Biochemist: The target is 6,7-dimethyl-8-ribityllumazine synthase from Ahniella: MTQLDPDLDTESLQVAIIASRFNAGVVDRLIQGAVKTLIDQGLAPQGIALMRVPGAWELPLLAKRLADSGAFDGIIALGCVVRGETAHFDVIVNESGRGLMQVSLESGVPISNGVLACESEAQAIARAGGELGNKGEEAATALLELIGVVEAVETTFDMLELNDGPNSGLDIDEVMDAMEDMRQALEAQERKKKAR

The starting nanobody, numbered sequentially along its chain, is: QVQLQESGGGLVQPGGSLRLSCAASGSNISDSSLGWYRQAPGKQREPVAISFDEGVTYYAEPVKGRFTISRDNAQNKVYLQMNSLKPEDTAVYYCWLNDFLTGEDSWGQGTQVTVSS

Computed backbone of the complex, before any changes:
Amino acid sequence: MTQLDPDLDTESLQVAIIASRFNAGVVDRLIQGAVKTLIDQGLAPQGIALMRVPGAWELPLLAKRLADSGAFDGIIALGCVVRGETAHFDVIVNESGRGLMQVSLESGVPISNGVLACESEAQAIARAGGELGNKGEEAATALLELIGVVEAVETTFDMLELNDGPNSGLDIDEVMDAMEDMRQALEAQERKKKAR
Amino acid sequence: QVQLQESGGGLVQPGGSLRLSCAASGSNISDSSLGWYRQAPGKQREPVAISFDEGVTYYAEPVKGRFTISRDNAQNKVYLQMNSLKPEDTAVYYCWLNDFLTGEDSWGQGTQVTVSS
Repeated sequence: MTQLDPDLDTESLQVAIIASRFNAGVVDRLIQGAVKTLIDQGLAPQGIALMRVPGAWELPLLAKRLADSGAFDGIIALGCVVRGETAHFDVIVNESGRGLMQVSLESGVPISNGVLACESEAQAIARAGGELGNKGEEAATALLELIGVVEAVETTFDMLELNDGPNSGLDIDEVMDAMEDMRQALEAQERKKKAR
Repeated sequence: QVQLQESGGGLVQPGGSLRLSCAASGSNISDSSLGWYRQAPGKQREPVAISFDEGVTYYAEPVKGRFTISRDNAQNKVYLQMNSLKPEDTAVYYCWLNDFLTGEDSWGQGTQVTVSS
């Protein structure tokens, strides 16, 4: 099969949801959306771990410990920061996002960022199951798509290594075919997002 | 090391109610996901209701609005209130606990629920 397998084996995935307690009314709605999305996509409920930290500032350290554990295929970070609730809004938002990205790149573990950074509580509620959808659902969907793409890329490279048994060199035609298959799968995913 | 003991199963008429209880020992449930699975004859064990923590729950679609999961972290117990029971709810109900730090599942022995006229 030369294209991405749309049947990612979600029943065996282990996913951590890490979530801030601050703005719990909003964040609990994000978690519900993420959990529903994961289970609707076929994760077993026992494959979902939920852990809480005080606020978005604490998310990167927990993400690092979970990513380094080797126990999880992916991490969903959820939180809510509203401007005016802290004098340090920009610092918290920027450094939590930077920390989560750094953990993901360093560990190779997919991490989706569902931390809301909003100008008002009304704006946050709108994105936590209101008129603008649920960021927790979006974060869970993005995570599963990323896991699938990364697995497809890794599977393709493993196939190339097997085909290079006695000939230990890259076959450019095979690499280009794999890259084209990956590009087409990413474009199909983007069309689904735009058609929402 | 974690031990789960269920109670509250039995025979009930359609439309009736039962409340299942599960006592956990060997672990503090406040750090765990826990809940209920069921297995009807000839079927795979399936999730029914899961409490991921005190604020976040999952319900399987066939039981939404009829079943309510709750936990008592102080007493290390989880409950399943089952209302408006249907013959399709007939199954062995298992208490389940997952320690997210170790990834280990623990299962109770199961309690029979039979909904029959």

Structural biologist: Every structure and outcome here comes from computer prediction, with nothing measured in an assay.

Biochemist: What happens when the nanobody's valine 56 goes to histidine and aspartate 105 to asparagine?

Structural biologist: The variant ranks far lower than the starting design and has no reliable binding pose. Val56, in CDR2, rests against the target's Ile31, Gln32 and Leu50, a mostly greasy patch that may not suit a polar ring. Asp105, in CDR3, only grazes target Gln46.

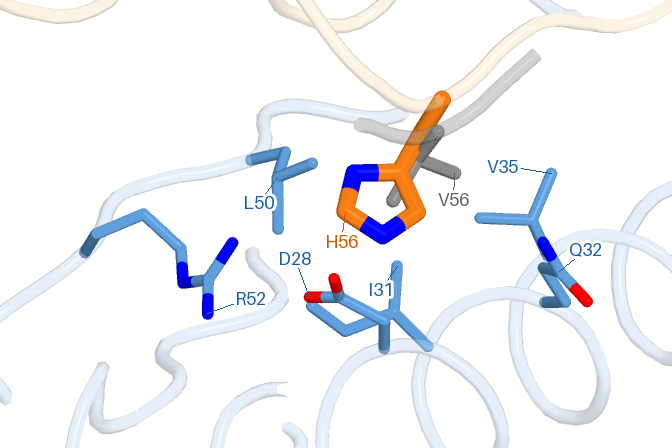
Valine 56 to histidine near target Ile31, Gln32 and Leu50, with the old side chain gray, the new one orange and target residues blue. Only one of the repeated predictions is pictured each time, with dashes for its possible hydrogen bonds; a bond that most other predictions lack is treated as absent in the text.

Biochemist: And aspartate 53 to tyrosine with asparagine 98 to aspartate?

Structural biologist: The calculation strongly disfavors it, and the placement becomes uncertain. Asp53, in CDR2, touches target Leu50 and forms a salt bridge with target Arg52, which tyrosine cannot do. The new charge at 98, beside target Gln46, could also contribute.

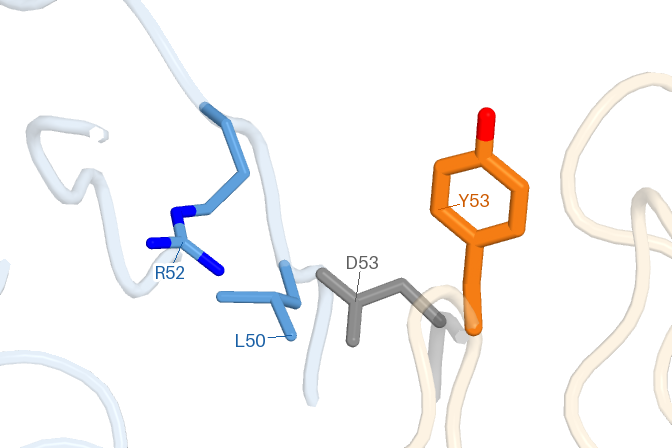
Aspartate 53 to tyrosine beside target Leu50 and Arg52.

Biochemist: What about valine 56 to isoleucine and asparagine 98 to histidine?

Structural biologist: Predicted affinity is higher, making this the current lead. Isoleucine keeps valine's contacts and, one carbon larger, also reaches target Asp28. In CDR3, Asn98 hardly meets target Gln46, whereas His98 lies against it and hydrogen-bonds to its backbone. Either could explain the gain.

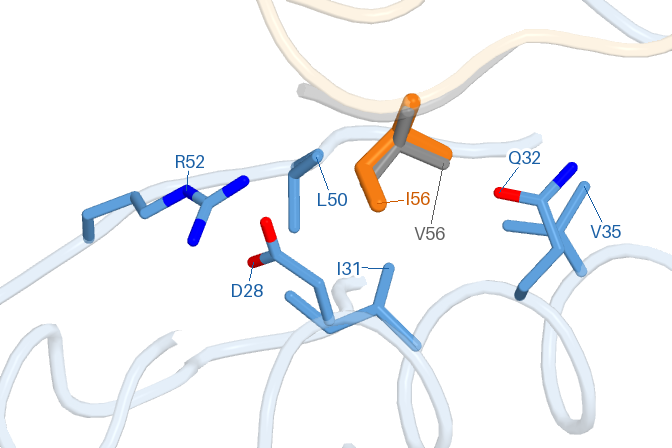
Valine 56 to isoleucine among target Asp28, Ile31, Gln32 and Leu50.

Biochemist: From that lead, phenylalanine 52 to threonine and phenylalanine 100 to arginine?

Structural biologist: That ranks far lower, with no dependable pose. Phe52, in CDR2, covers the target's Val35, Ile39, Pro45, Ile48 and Leu50, a hydrophobic surface probably too broad for threonine. Arginine also puts a charge where CDR3's Phe100 meets target Ala49.

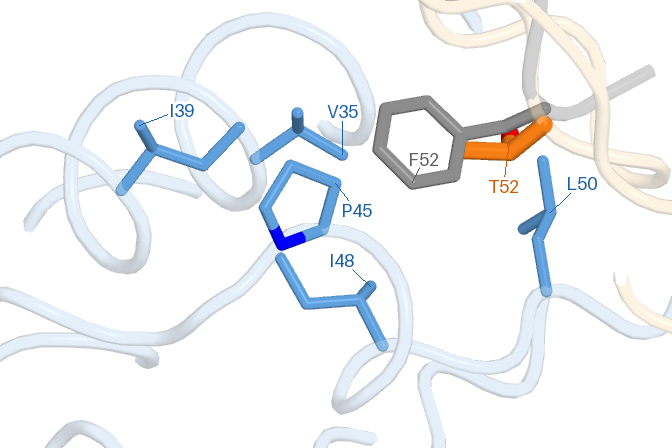
Phenylalanine 52 to threonine, laid onto the earlier pose, near target Val35, Ile39 and Ile48.

Biochemist: Isoleucine 56 to arginine, with phenylalanine 100 to asparagine?

Structural biologist: These are expected to hurt badly, and no convincing complex emerges. Both put polar groups at nonpolar contacts, target Ile31 and Leu50 for the first and Ala49 for the second, where burying them is likely costly.

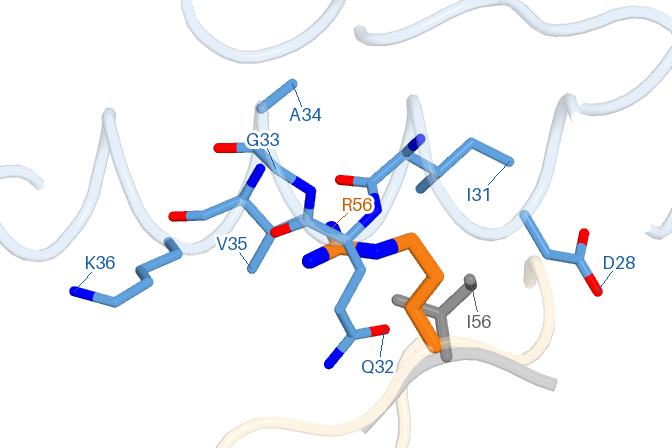
Isoleucine 56 to arginine, laid onto the earlier pose, near target Asp28, Ile31 and Gln32.

Biochemist: Suppose aspartate 53 goes to asparagine, isoleucine 56 to valine and threonine 57 to phenylalanine.

Structural biologist: Predicted affinity is much lower. Asn53 still touches target Leu50 but loses the salt bridge, and Val56 retains only target Ile31. Position 57 keeps its hydrogen bond to target Gln32, which uses the nanobody's backbone. The losses seem to outweigh a new contact from our Phe100 to target Leu50.

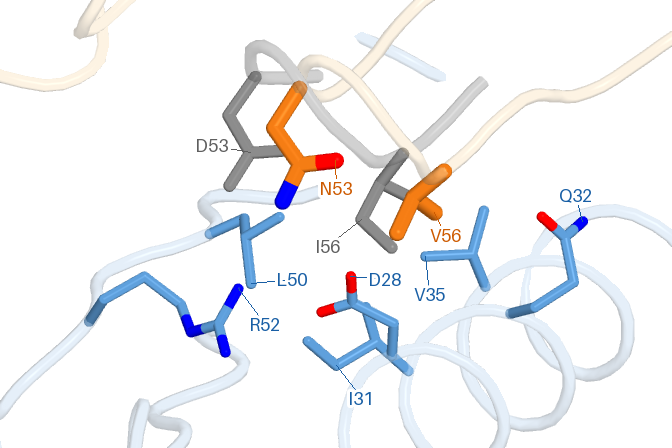
Isoleucine 56 to valine and aspartate 53 to asparagine near target Ile31, Leu50 and Arg52.

Biochemist: How about serine 33 to lysine, isoleucine 56 to leucine and tyrosine 58 to phenylalanine?

Structural biologist: The variant ranks far lower and finds no trustworthy pose. Leucine branches differently from isoleucine and may fit its patch poorly. But Tyr58, on target Ile39, also loses its hydroxyl, and CDR1 gains a long, charged side chain near target Ile48, so the cause is unresolved.

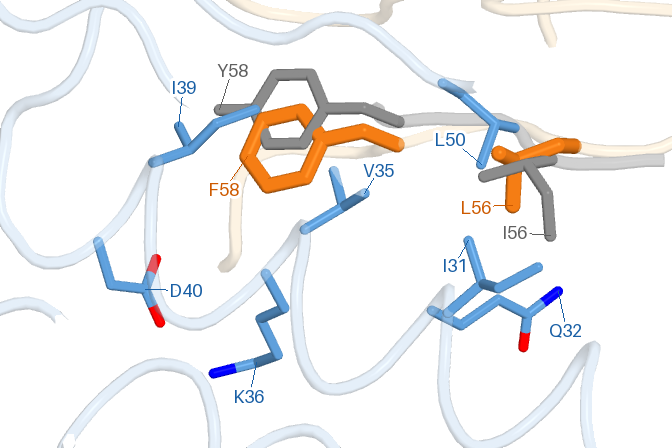
Isoleucine 56 to leucine and tyrosine 58 to phenylalanine near target Ile31, Gln32 and Ile39.

Biochemist: Phenylalanine 52 to serine and aspartate 105 to glycine?

Structural biologist: The pair is heavily disfavored by the calculation, again without a settled pose. Asp105 has little contact to lose, so I suspect serine, which would leave the hydrophobic surface under Phe52 bare.

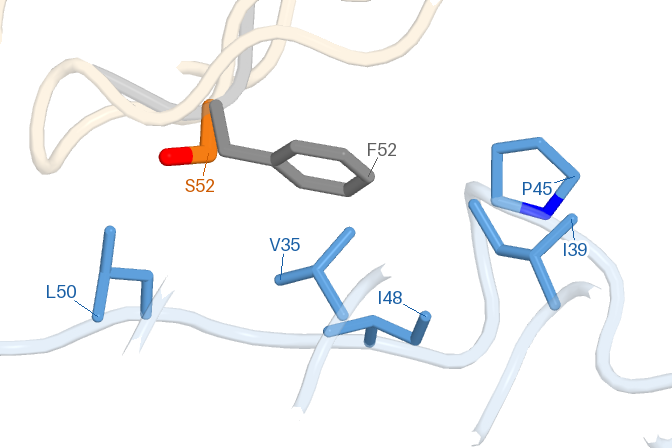
Phenylalanine 52 to serine, laid onto the earlier pose, near target Val35, Ile39 and Ile48.

Biochemist: And phenylalanine 52 to methionine with isoleucine 56 to leucine?

Structural biologist: It ranks much lower, and the nanobody shifts. Met52 keeps only target Val35, while Leu56 just brushes target Gln32. Our Tyr58 picks up target Lys36 and Asp40, but Asp53 loses its salt bridge and Trp96 leaves target Gln46. Shape apparently matters here as well as hydrophobicity.

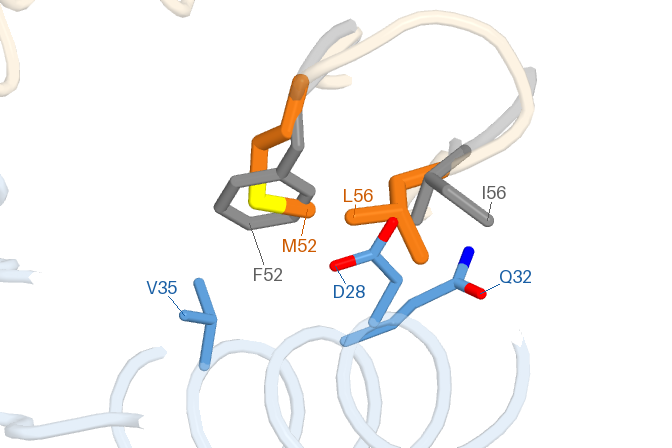
Isoleucine 56 to leucine and phenylalanine 52 to methionine near target Asp28, Gln32 and Val35, with the old binder laid onto the new pose.

Biochemist: What do glycine 55 to aspartate and phenylalanine 100 to alanine do?

Structural biologist: Predicted affinity is about unchanged, so the lead stays. Unlike glycine, Asp55 forms a salt bridge with target Arg52, but it sits near the like-charged target Asp28, and our Thr57 loses its backbone hydrogen bond. These effects may cancel. Ala100 still touches target Ala49, suggesting a ring is not essential there.

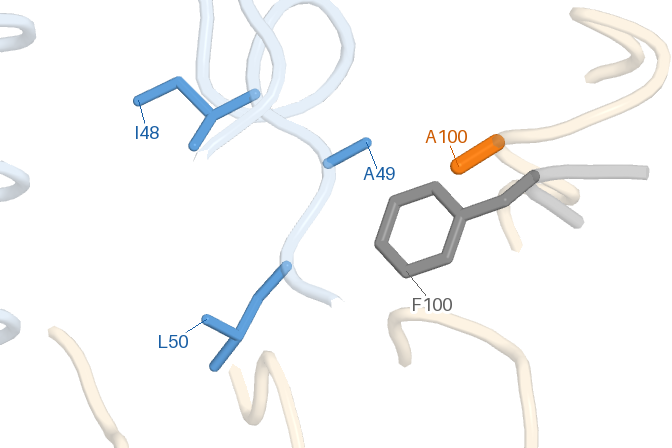
Phenylalanine 100 to alanine beside target Ile48, Ala49 and Leu50.

Biochemist: Aspartate 53 to glutamine, together with tyrosine 58 to glycine?

Structural biologist: They are expected to hurt. Gln53 stays on target Leu50 but replaces the salt bridge to target Arg52 with a hydrogen bond, probably a weaker link. Glycine gives up most of the contact with target Ile39.

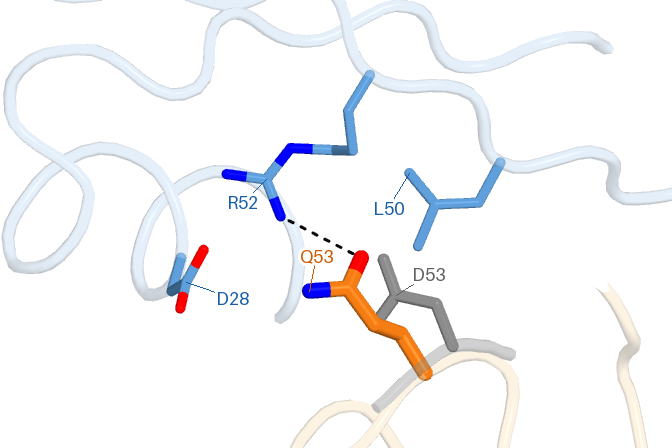
Aspartate 53 to glutamine near target Asp28, Leu50 and Arg52.

Biochemist: What about aspartate 53 to glutamate and glycine 103 to phenylalanine?

Structural biologist: The calculation favors this variant, and it becomes the current lead. Glu53 keeps the salt bridge and lays its longer chain against target Arg52, though it approaches the negative target Asp28. In CDR3, Phe103 reaches the target's loop residues Ala71 and Phe72, where glycine makes no lasting contact. Our Phe100 also adds target Leu50. The extra packing plausibly explains the gain.

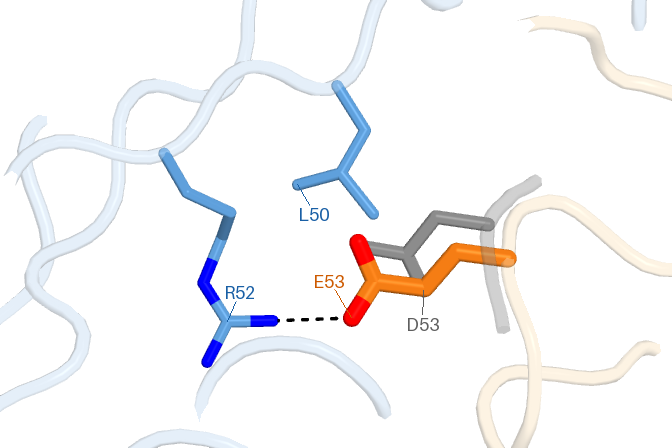
Aspartate 53 to glutamate beside target Leu50 and Arg52.

Biochemist: Then threonine 57 to isoleucine, phenylalanine 100 to tyrosine and aspartate 105 to leucine?

Structural biologist: That ranks lower, and the contacts don't show why. Ile57 preserves the backbone bond to target Gln32, Tyr100 still meets target Ala49 and Leu50, and Leu105 even improves contact with target Gln46.

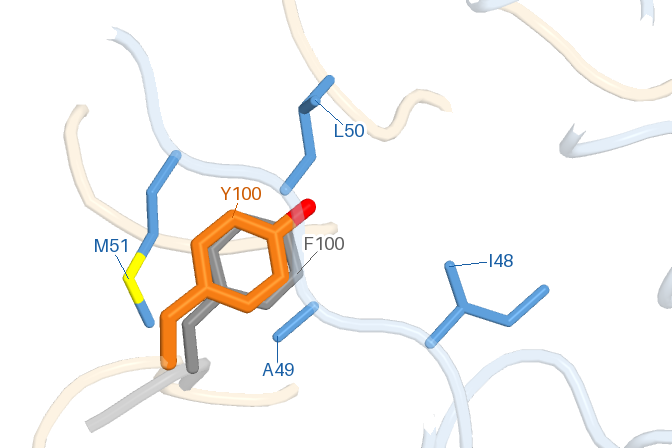
Phenylalanine 100 to tyrosine near target Ala49, Leu50 and Met51.

Biochemist: Aspartate 99 to asparagine and aspartate 105 to serine?

Structural biologist: Predicted affinity is higher, and both substitutions enter the current lead. Position 99 has no persistent target contact either way, and 105 still only skims target Gln46, but our Phe100 gains target Met51. Removing two negative charges may suit this acidic target or resettle CDR3.

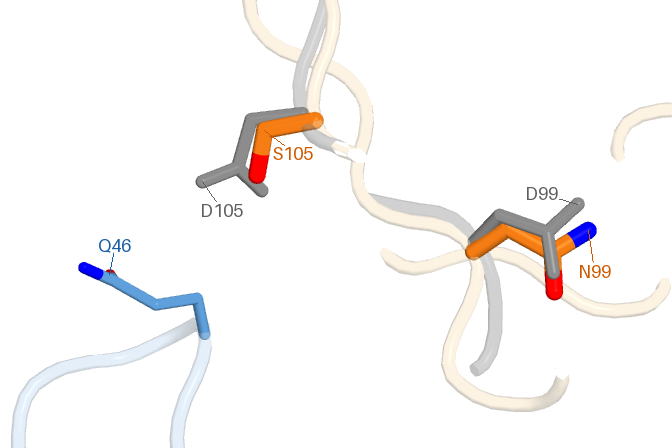
Aspartate 105 to serine and aspartate 99 to asparagine, with target Gln46.

Biochemist: How do glutamate 54 to valine and phenylalanine 103 to arginine fare?

Structural biologist: The calculation disfavors them. Neither residue at 54 holds on to the target. Arg103 hydrogen-bonds to the backbone of target Ala71 but loses the ring's packing against Ala71 and Phe72, probably a poor exchange.

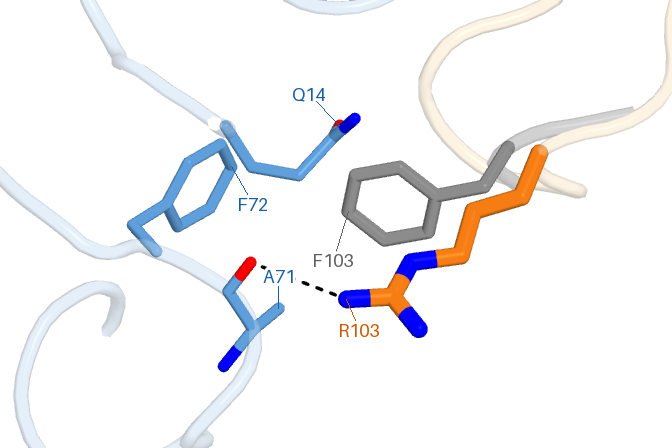
Phenylalanine 103 to arginine near target Gln14, Ala71 and Phe72.

Biochemist: And phenylalanine 52 to tyrosine with isoleucine 56 to proline?

Structural biologist: Predicted affinity is far lower. On the target, Tyr52 gains Leu50 but loses Ile39 and Pro45, while Pro56 gains Gln32 but loses Asp28 and Leu50. Our Glu53 gives up its salt bridge, and Glu54 engages target Arg21 and Arg52 instead. The hydroxyl or proline's rigid backbone may be rearranging CDR2.

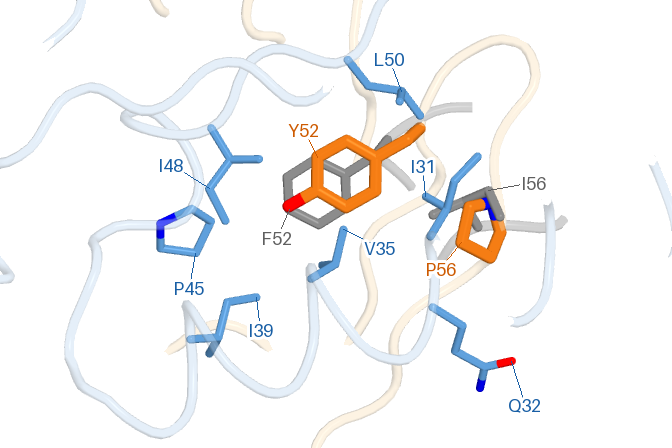
Phenylalanine 52 to tyrosine and isoleucine 56 to proline near target Ile31, Val35, Ile48 and Leu50.

Biochemist: Tyrosine 58 to lysine and histidine 98 to tyrosine?

Structural biologist: This variant ranks far lower, with no credible pose. Lysine replaces the ring on target Ile39 with a flexible, charged chain, and the bulkier Tyr98 may be unable to reproduce histidine's bond to the backbone of target Gln46.

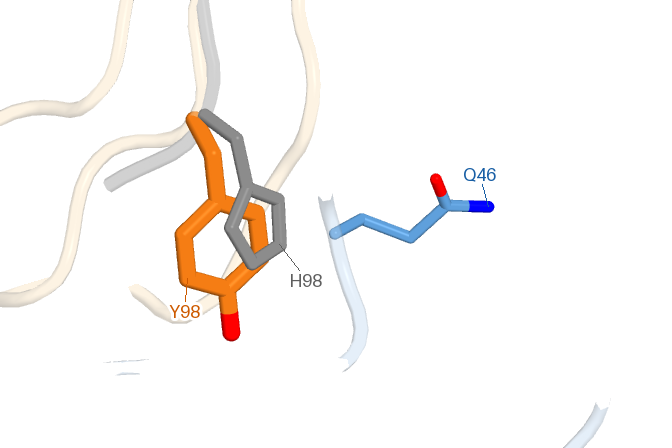
Histidine 98 to tyrosine, laid onto the earlier pose, beside target Gln46.

Biochemist: What about serine 32 to lysine, serine 33 to threonine and glycine 55 to serine?

Structural biologist: Together they are expected to help, and all join the current lead. Ser55 hydrogen-bonds to target Asp28, which glycine has no side chain to do. Our Glu53 moves clear of that aspartate and packs against target Arg52, though our Phe52 loses target Pro45 and Phe100 loses target Leu50. Lys32 and Thr33, in CDR1, make no sustained contact, so any contribution from them is presumably indirect.

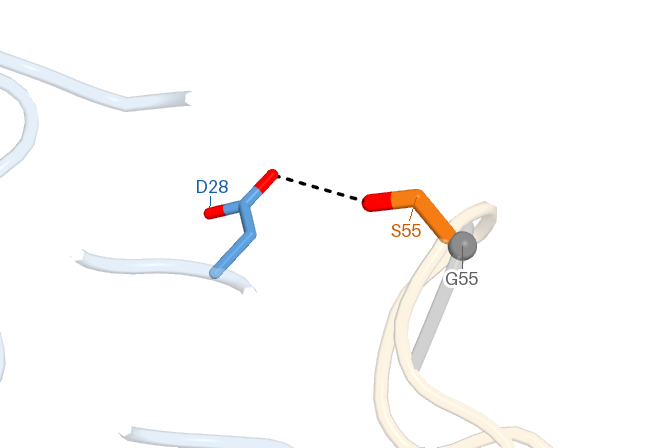
Glycine 55 to serine beside target Asp28.

Biochemist: Which design is best overall?

Structural biologist: That one, which ranks far higher than the start and has a confidently predicted interface: QVQLQESGGGLVQPGGSLRLSCAASGSNISDKTLGWYRQAPGKQREPVAISFEESITYYAEPVKGRFTISRDNAQNKVYLQMNSLKPEDTAVYYCWLHNFLTFESSWGQGTQVTVSS

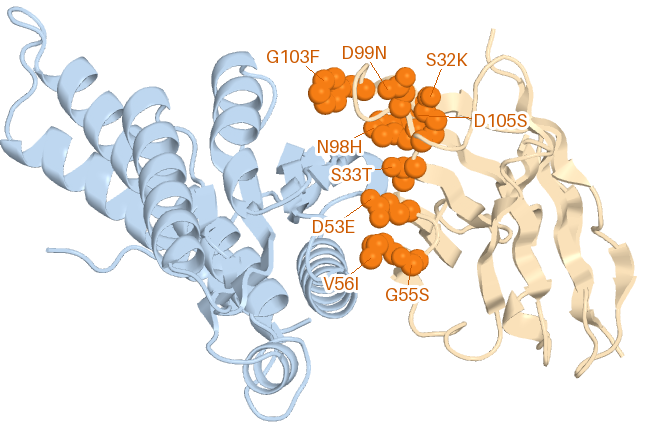
The final complex, with the target pale blue, the nanobody pale orange and side chains that differ from the start as orange spheres.

Biochemist: So what does this target want from a binder?

Structural biologist: The substitutions come in groups, so individual preferences are inferences. In CDR2, the predictions favor Phe52 over the target's Val35, Ile39 and Ile48, the beta-branched Ile56 on target Ile31 and Leu50, and Tyr58 on target Ile39. They also favor an acid at 53 to pair with target Arg52, and a small, neutral hydrogen-bond donor at 55 facing target Asp28.

In CDR3, they favor His98 bonding to the backbone of target Gln46, a nonpolar residue at 100 on target Ala49, an aromatic ring at 103 against target Gln14, Ala71 and Phe72, and neutral Asn99 and Ser105. The nanobody's unchanged Pro47, Ile50 and Trp96 cover target Pro45.

The calculation disfavors variants that replace Phe52 or Tyr58, even conservatively, remove the charge at 53, or put polar residues at 56 or 100, or leucine or proline at 56.